# Side-chain swaps in a nanobody against MSS4

The target is the mammalian guanine nucleotide exchange factor MSS4.

Target sequence: MEPCELQNELVSAEGRNRKAVLCQRCGSRVLQPGTALFSRRQLFLPSMRKKPDLVDGSNPDGDVLEEHWLVNDMFIFENVGFTKDVGNVKFLVCADCEIGPIGWHCLDDKNSFYVALERVSHE

Starting nanobody, numbered sequentially along the chain: QLQLVESGGGLVQAGGSLRLSCTASGSADMMGWFRQGPGKEREFVAYIKVKSGSTYYADSVKGRFTISRDNAKNTLYLQMNSLKSEDTAVYYCAAKIFPNGLIRSVWGKGTRVTVSS

Modelled complex:
């Protein structure tokens, strides 16, 4: 399967998620199909861990991730949790198991929520 | 516990109109509609922020559907115009409540809309 055919499997002609977005750990539905836009943006997300540990500030490990589902309103999420502020950012976590970060939100950009494709599953 | 009751679904000809209602038993921060067509996943349609009255729509329904709310009756409406066969679905009222940094969804049981050609 060529890379562009795989991207077409996940991303519609309008740039939206063709599949539901789920927590990789527990399968909790984060987004319904068609509700987010594919976006390329380099964002640093700390390594996956439980929500209370994400606000520690002493853990510099993580990944710069480039592919995200951009959600333009909190109403769109089925289930999601947010950390407390970490500088000017909140991280997104699974609402049910609280493992994350699965996403990233800048407090200065109130209508932009990013969910990393590599941190979620698609069905 | 917050409960949502939809009404107003039915059979309508393509090009026609229908108004859905959703009555809530309590308070929510946002209220809106999702729909699920035959063999499809549930998808976003429209919502309103309860306090501000701001409205938001999926691209597929912009210009055809209008969401509104009657604060006194605690009732959400979806006016659907220029209906297409692709609009055939069960329409679910949804409310979002924000406890302790989480988004939690509350759902109605749904009301069926069938658009015939």
């Amino acid at each position: 399967m060529e890379p562009c055919e795989l991207q077409n499997e996940l991303v519609s002609a309008e740039g939206r998620n063709r599949k539901a977005v789920l927590c990789q750990r527990c399968g909790s539905r984060v987004l319904q199909p068609g509700t987010a836009l594919f976006s390329r943006r380099q964002l640093f997300l700390p390594s996956m861990r439980k929500k209370p540990d994400l606000v520690d500030g002493s853990n510099p490990d993580g990944d710069v991730l480039e592919e995200h589902w951009l959600v333009n309103d909190m109403f769109i999420f089925e289930n999601v949790g947010f950390t407390k502020d970490v500088g000017n950012v909140k991280f997104l976590v699974c609402a049910d198991c609280e493992i994350g970060p699965i996403g990233w939100h800048c407090l200065d950009d109130k209508n932009s929520f990013y969910v990393a494709l590599e941190r979620v599953s698609h069905e | 516990q917050l409960q949502l009751v939809e009404s107003g679904g039915g059979l309508v000809q393509a090009g026609g109109s229908l108004r859905l209602s959703c009555t809530a038993s309590g308070s929510a921060d946002m209220m809106g509609w999702f729909r699920q067509g035959p063999g499809k996943e549930r998808e976003f349609v429209a919502y309103i922020k309860v306090k501000s009255g701001s409205t938001y729509y999926a691209d597929s329904v912009k210009g055809r559907f209008t969401i509104s709310r009657d604060n006194a009756k605690n009732t959400l409406y979806l006016q659907m115009n220029s209906l297409k066969s692709e609009d055939t679905a069960v329409y679910y009222c949804a409310a979002k409540i924000f406890p302790n940094g989480l988004i939690r969804s509350v759902w109605g049981k749904g009301t069926r809309v069938t658009v015939s050609s």

All structures and binding effects described here are predicted by computation, and none is measured.

## K96V

In the starting design, the first template, binder Lys96 lies against target Phe75 and hydrogen-bonds to the backbone of target Phe77. With valine here, computed binding goes down. No reliable complex emerges, possibly because valine has neither lysine's reach nor its hydrogen-bonding amine.

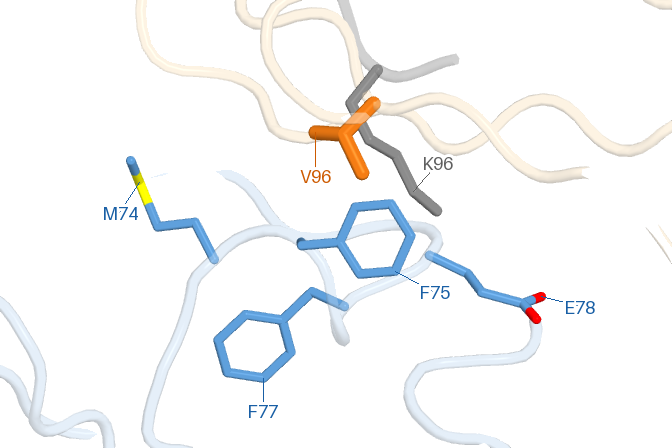
K96V, with the old side chain gray, the new one orange, and target Met74, Phe75, Phe77 and Glu78 blue. Throughout, dashed lines are the polar contacts of just the one model drawn; the text goes by what most predictions agree on, which may be fewer bonds.

## I103Y/R104W

Binder Ile103 touches target Met74, Val80 and Phe82 and pairs backbones with Val80, while binder Arg104 forms a salt bridge with target Asp96. The doubly aromatic candidate ranks worse. Its placement is uncertain, and either added bulk or lost charge could be responsible.

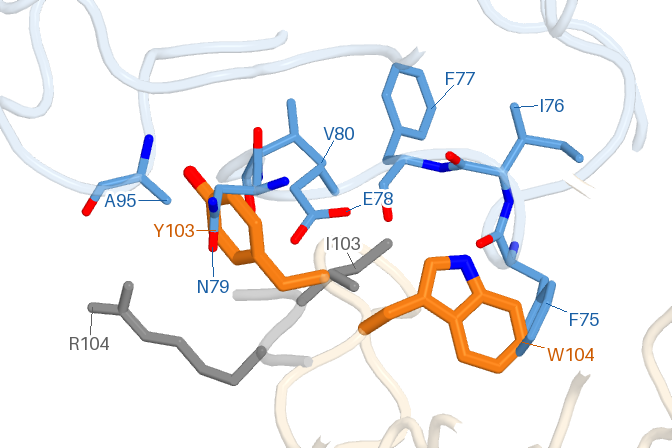
I103Y/R104W laid onto the template's pose, beside target Phe75 through Val80 and Ala95.

## M30V/G101V

Binder Met30 rests on target Met74 and Phe75, and binder Gly101 shares a backbone hydrogen bond with target Phe82. Two valines lower computed binding. With no dependable structure, a shortened side chain at 30 and a stiffened backbone at 101 both remain possible causes.

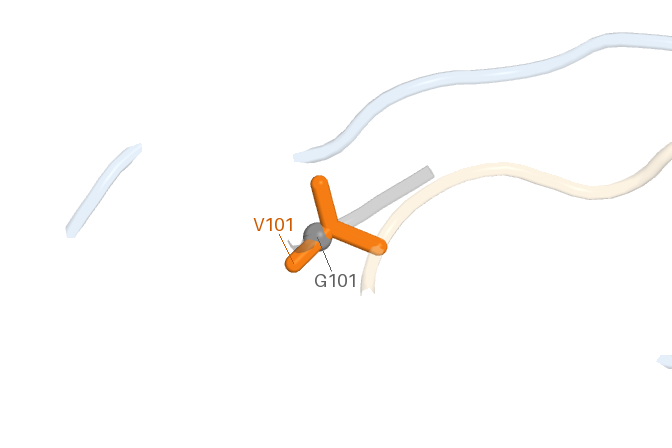
G101V, with no target residue close enough to be drawn.

## N100R/I103L

Binder Asn100 only grazes target Lys51, while binder Ile103 sits among target Met74, Val80 and Phe82. Computed binding goes up sharply, and this candidate becomes the template.

Arg100 forms a salt bridge with target Glu98. Leu103 keeps the backbone pairing and the contacts with target Met74 and Val80, but trades Phe82 for Phe77. Both the charge pairing and the reshaped hydrophobic contact may help, though this candidate cannot separate them.

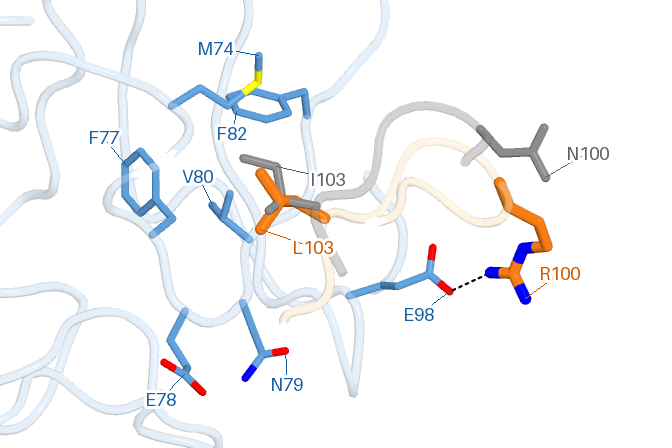
N100R/I103L with target Met74, Phe77, Val80, Phe82 and Glu98.

## G32H

Binder Gly32 makes only marginal contact with target Phe75. With histidine, the candidate ranks far worse.

His32 hydrogen-bonds to the backbone of Phe75, but binder Phe34 and Phe44 lose that residue, and binder Glu41 leaves target Pro33. New contacts, including a salt bridge from binder Lys49 to target Asp73, apparently cannot offset the disturbance around Phe75.

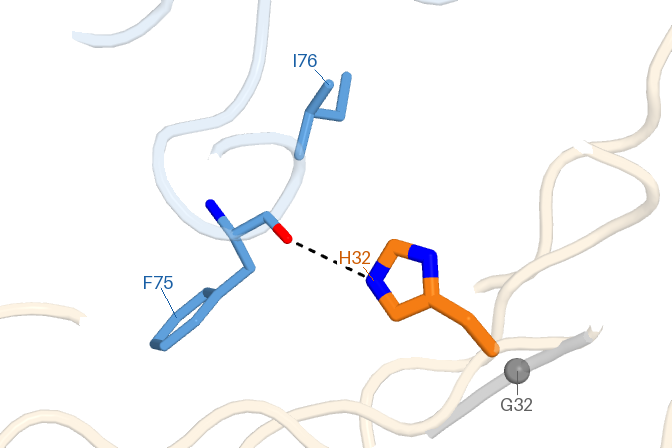
G32H near target Phe75 and Ile76, with the old binder laid onto the new pose.

## L102H/S105N

Binder Leu102 touches target Ala95. Binder Ser105 lies against target Glu78 and hydrogen-bonds to the target backbone at Phe77 and Glu78. Computed binding falls steeply after these swaps, and no credible arrangement is found. Asparagine may fit poorly into serine's close bonding network, though His102 could also be responsible.

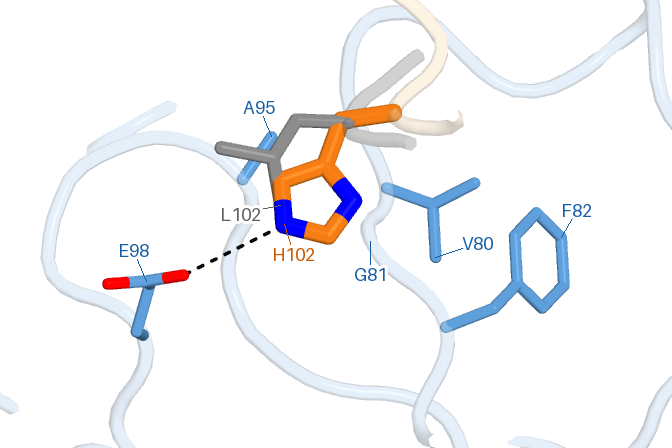
L102H with target Val80, Gly81, Phe82, Ala95 and Glu98.

## L103R

Binder Leu103 nestles against target Met74, Phe77 and Val80. Arginine in its place ranks far worse. The binding mode is unresolved, but a long, charged side chain probably suits this nonpolar patch badly.

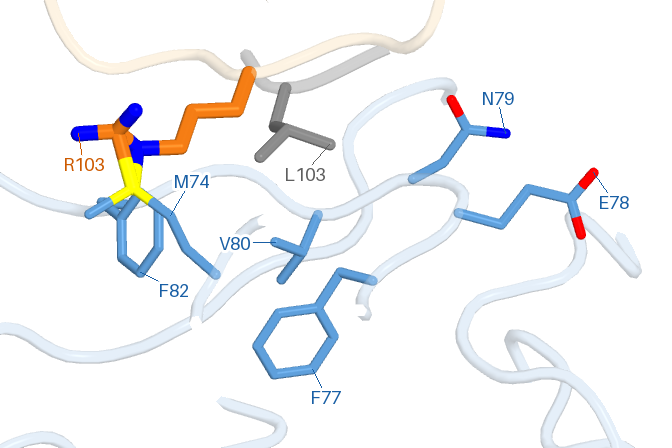
L103R among target Met74, Phe77, Val80 and Phe82.

## F98I

The ring of binder Phe98 contacts target Met74 and Phe82. With isoleucine, computed binding goes up, and the swap joins the template. Ile98 merely brushes Met74, so the contacts do not explain the gain.

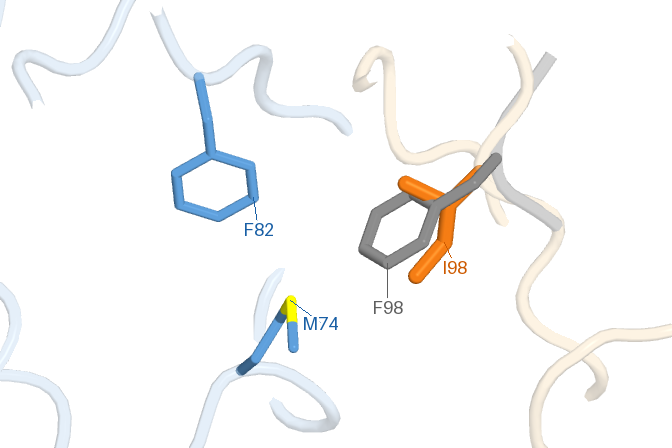
F98I beside target Met74 and Phe82.

## L102F/L103F

In this template, binder Leu102 leans on target Glu98, and binder Leu103 on target Met74, Phe77 and Val80. The candidate with two phenylalanines ranks far worse.

Phe102 adds target Gly81, Val93 and Ala95 to its neighbours, and Phe103 adds target Phe75. Wider contact need not mean a better fit, and one or both rings may crowd the interface.

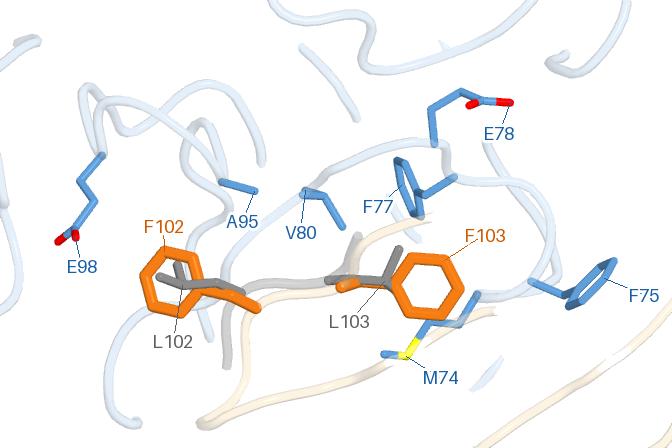
L102F/L103F with target Met74, Phe75, Phe77, Val80, Ala95 and Glu98.

## K96Y/L102K

Binder Lys96 lies along target Phe75 and hydrogen-bonds to the target backbone at Phe75 and Phe77. Binder Leu102 touches target Glu98. Swapping both sends computed binding far down.

Tyr96 keeps the Phe75 interactions but loses the bond to Phe77. Lys102 gains a salt bridge to Glu98 and a bond to the backbone of target Ala95. The nanobody also shifts, so its Phe44 no longer presses on target Phe75, nor its Tyr47 on target Asp73. These losses plausibly outweigh the new bonds.

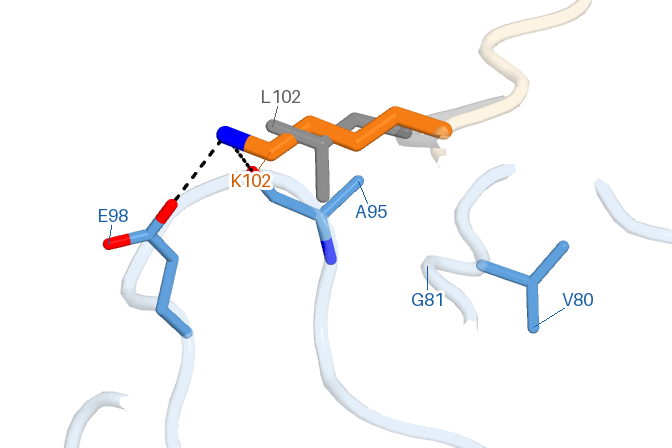
L102K near target Val80, Gly81, Ala95 and Glu98.

## L103I

Binder Leu103, in contact with target Met74, Phe77 and Val80, returns to isoleucine. Computed binding drops markedly.

Ile103 touches target Phe82 instead of Phe77, and binder Leu102 loses target Glu98. The two side chains are isomers, so the position of the branch seems to matter. This single swap suggests that leucine contributes to the earlier gain from N100R/I103L.

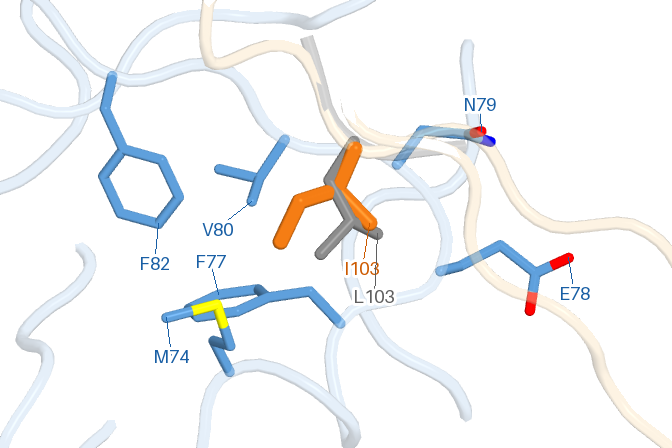
L103I against target Met74, Phe77, Val80 and Phe82.

## S105K

Binder Ser105 bonds to the target backbone at Phe77 and Glu78. The lysine candidate ranks far worse and cannot be placed reliably. Like the earlier candidate containing asparagine, it suggests that this close approach needs a small residue.

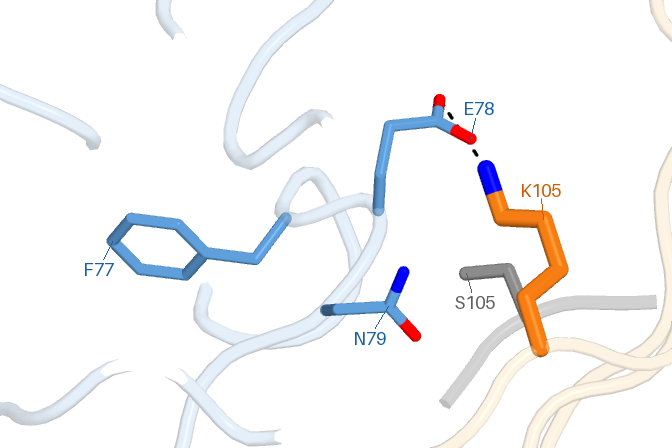
S105K beside target Phe77, Glu78 and Asn79.

## L102R/L103I

Binder Leu102 meets target Glu98, while binder Leu103 covers target Met74, Phe77 and Val80. Computed binding goes down by a wide margin.

Arg102 forms a salt bridge with Glu98 and touches target Gly81. Ile103 retains leucine's partners, including Phe77, and adds target Phe82. Isoleucine is already costly alone and may be so here, but a lost Phe77 contact cannot explain this result.

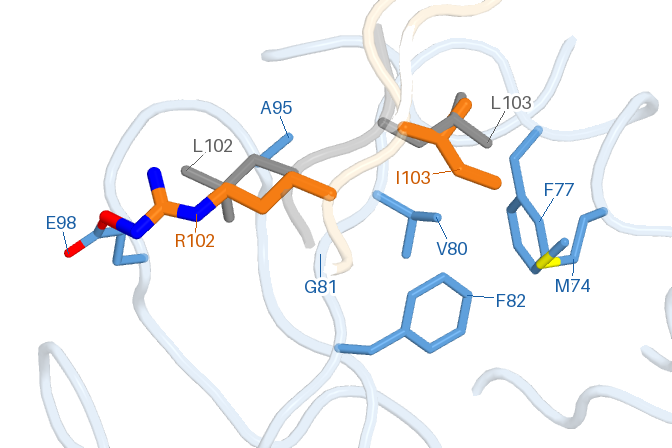
L102R/L103I with target Met74, Phe77, Val80, Gly81, Phe82 and Glu98.

## R104H

Binder Arg104 makes a salt bridge with target Asp96 and a hydrogen bond to the backbone of target Ala95. The histidine candidate ranks better and becomes the template.

His104 rests against Ala95 and hydrogen-bonds to Asp96. A compact ring may supply a polar partner while giving up less flexibility than arginine on binding.

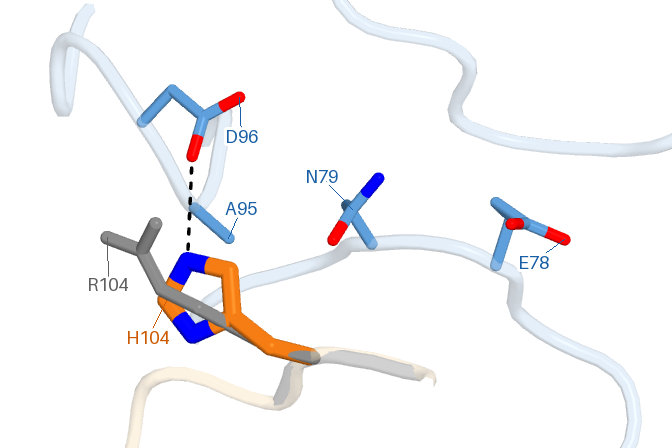
R104H with target Glu78, Asn79, Ala95 and Asp96.

## P99R/H104R

Binder Pro99 has no lasting target contact, and binder His104 engages target Ala95 and Asp96. With arginine at both positions, computed binding is about level, and the template stays.

Arg99 finds no steady partner, while Arg104 recovers its salt bridge and backbone bond. Arg99 might offset the loss of histidine, but the contacts do not show how.

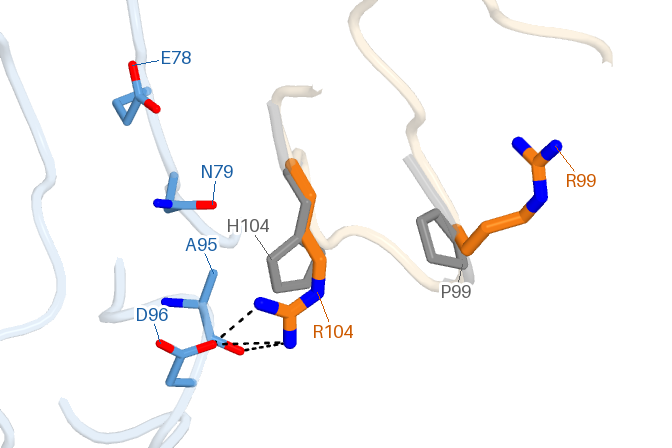
P99R/H104R with target Glu78, Asn79, Ala95 and Asp96.

## Y47V

Binder Tyr47 lies against target Asp73 and Phe75 and hydrogen-bonds to Asp73. Valine brings computed binding down sharply.

Val47 keeps only the Phe75 contact. Binder Lys49 and Tyr56 pick up target Asp73, and binder Ala94 reaches target Phe75. These seem poor substitutes for a tyrosine that serves both residues with its ring and hydroxyl.

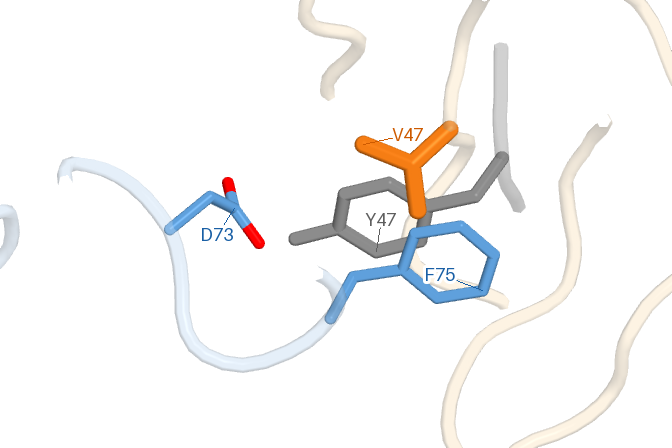
Y47V beside target Asp73 and Phe75.

## L103T

Threonine replaces binder Leu103 on the patch formed by target Met74, Phe77 and Val80. The candidate ranks far worse, with no well-defined complex. Threonine is probably too short and polar, and it branches near the backbone as isoleucine does.

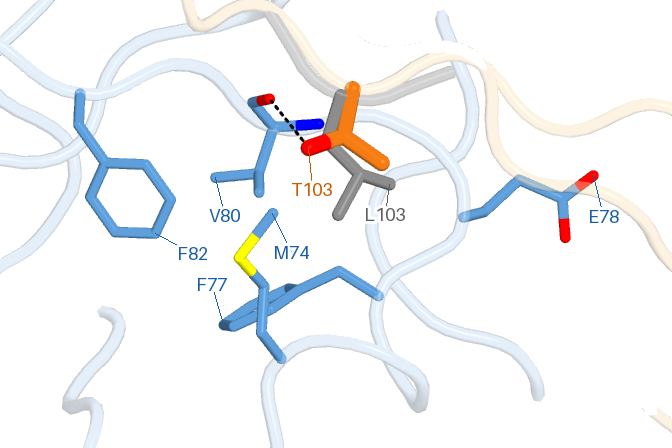
L103T among target Met74, Phe77, Val80 and Phe82.

## G32L

Binder Gly32, scarcely in contact with target Phe75, becomes leucine. Computed binding falls a long way.

Leu32 reaches Phe75, but binder Phe34 loses it, binder Phe44 loses target Ile76, and binder Tyr47 loses its hydrogen bond to target Asp73. Since histidine and leucine both disrupt this region, glycine probably leaves room that the target's ring needs.

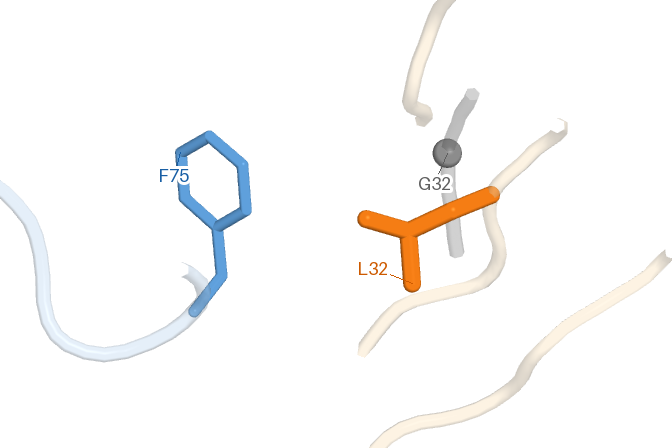
G32L next to target Phe75.

## The final design

The best design carries F98I/N100R/I103L/R104H. It ranks far better than the starting nanobody, and its interface is predicted with confidence.

Final sequence: QLQLVESGGGLVQAGGSLRLSCTASGSADMMGWFRQGPGKEREFVAYIKVKSGSTYYADSVKGRFTISRDNAKNTLYLQMNSLKSEDTAVYYCAAKIIPRGLLHSVWGKGTRVTVSS

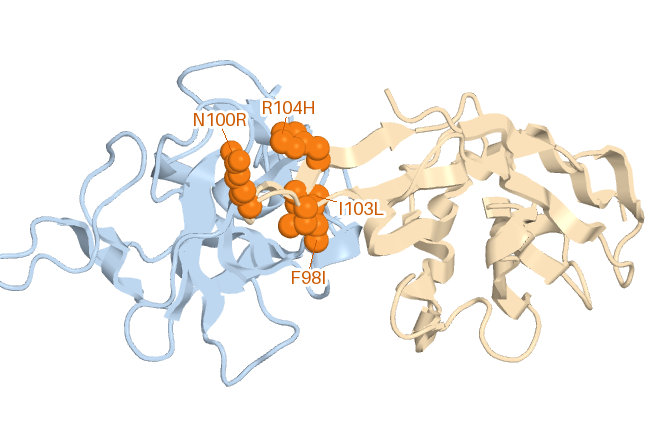
The final complex, with the target pale blue, the binder pale orange and the side chains that differ from the start as orange spheres.

## What MSS4 wants from a binder

The predictions favor a largely hydrophobic cradle for target Phe75, built from binder Met30, Phe34, Phe44, Tyr47 and the stem of Lys96, with Gly32 leaving space. Tyr47 also offers a hydrogen bond to target Asp73, and Lys96 bonds to the target backbone.

They also favor a loop that pairs backbones with the target: binder Gly101, Leu103 and Ser105 meet target Phe82, Val80 and Glu78 respectively, and binder Trp107 also holds Glu78. Leucine is preferred at 103, small serine at 105, histidine over arginine at 104, and isoleucine over phenylalanine at 98. Arg100 is retained, but it is never tested alone, and its salt bridge is not among the final contacts.

The predictions disfavor bulk at binder position 32, valine at 47 or 96, and charged, polar or beta-branched residues at 103. Every replacement of Leu102 ranks far worse, though always alongside another swap. Extra contacts and salt bridges do not by themselves raise computed binding, especially when they disturb the fit around target Phe75.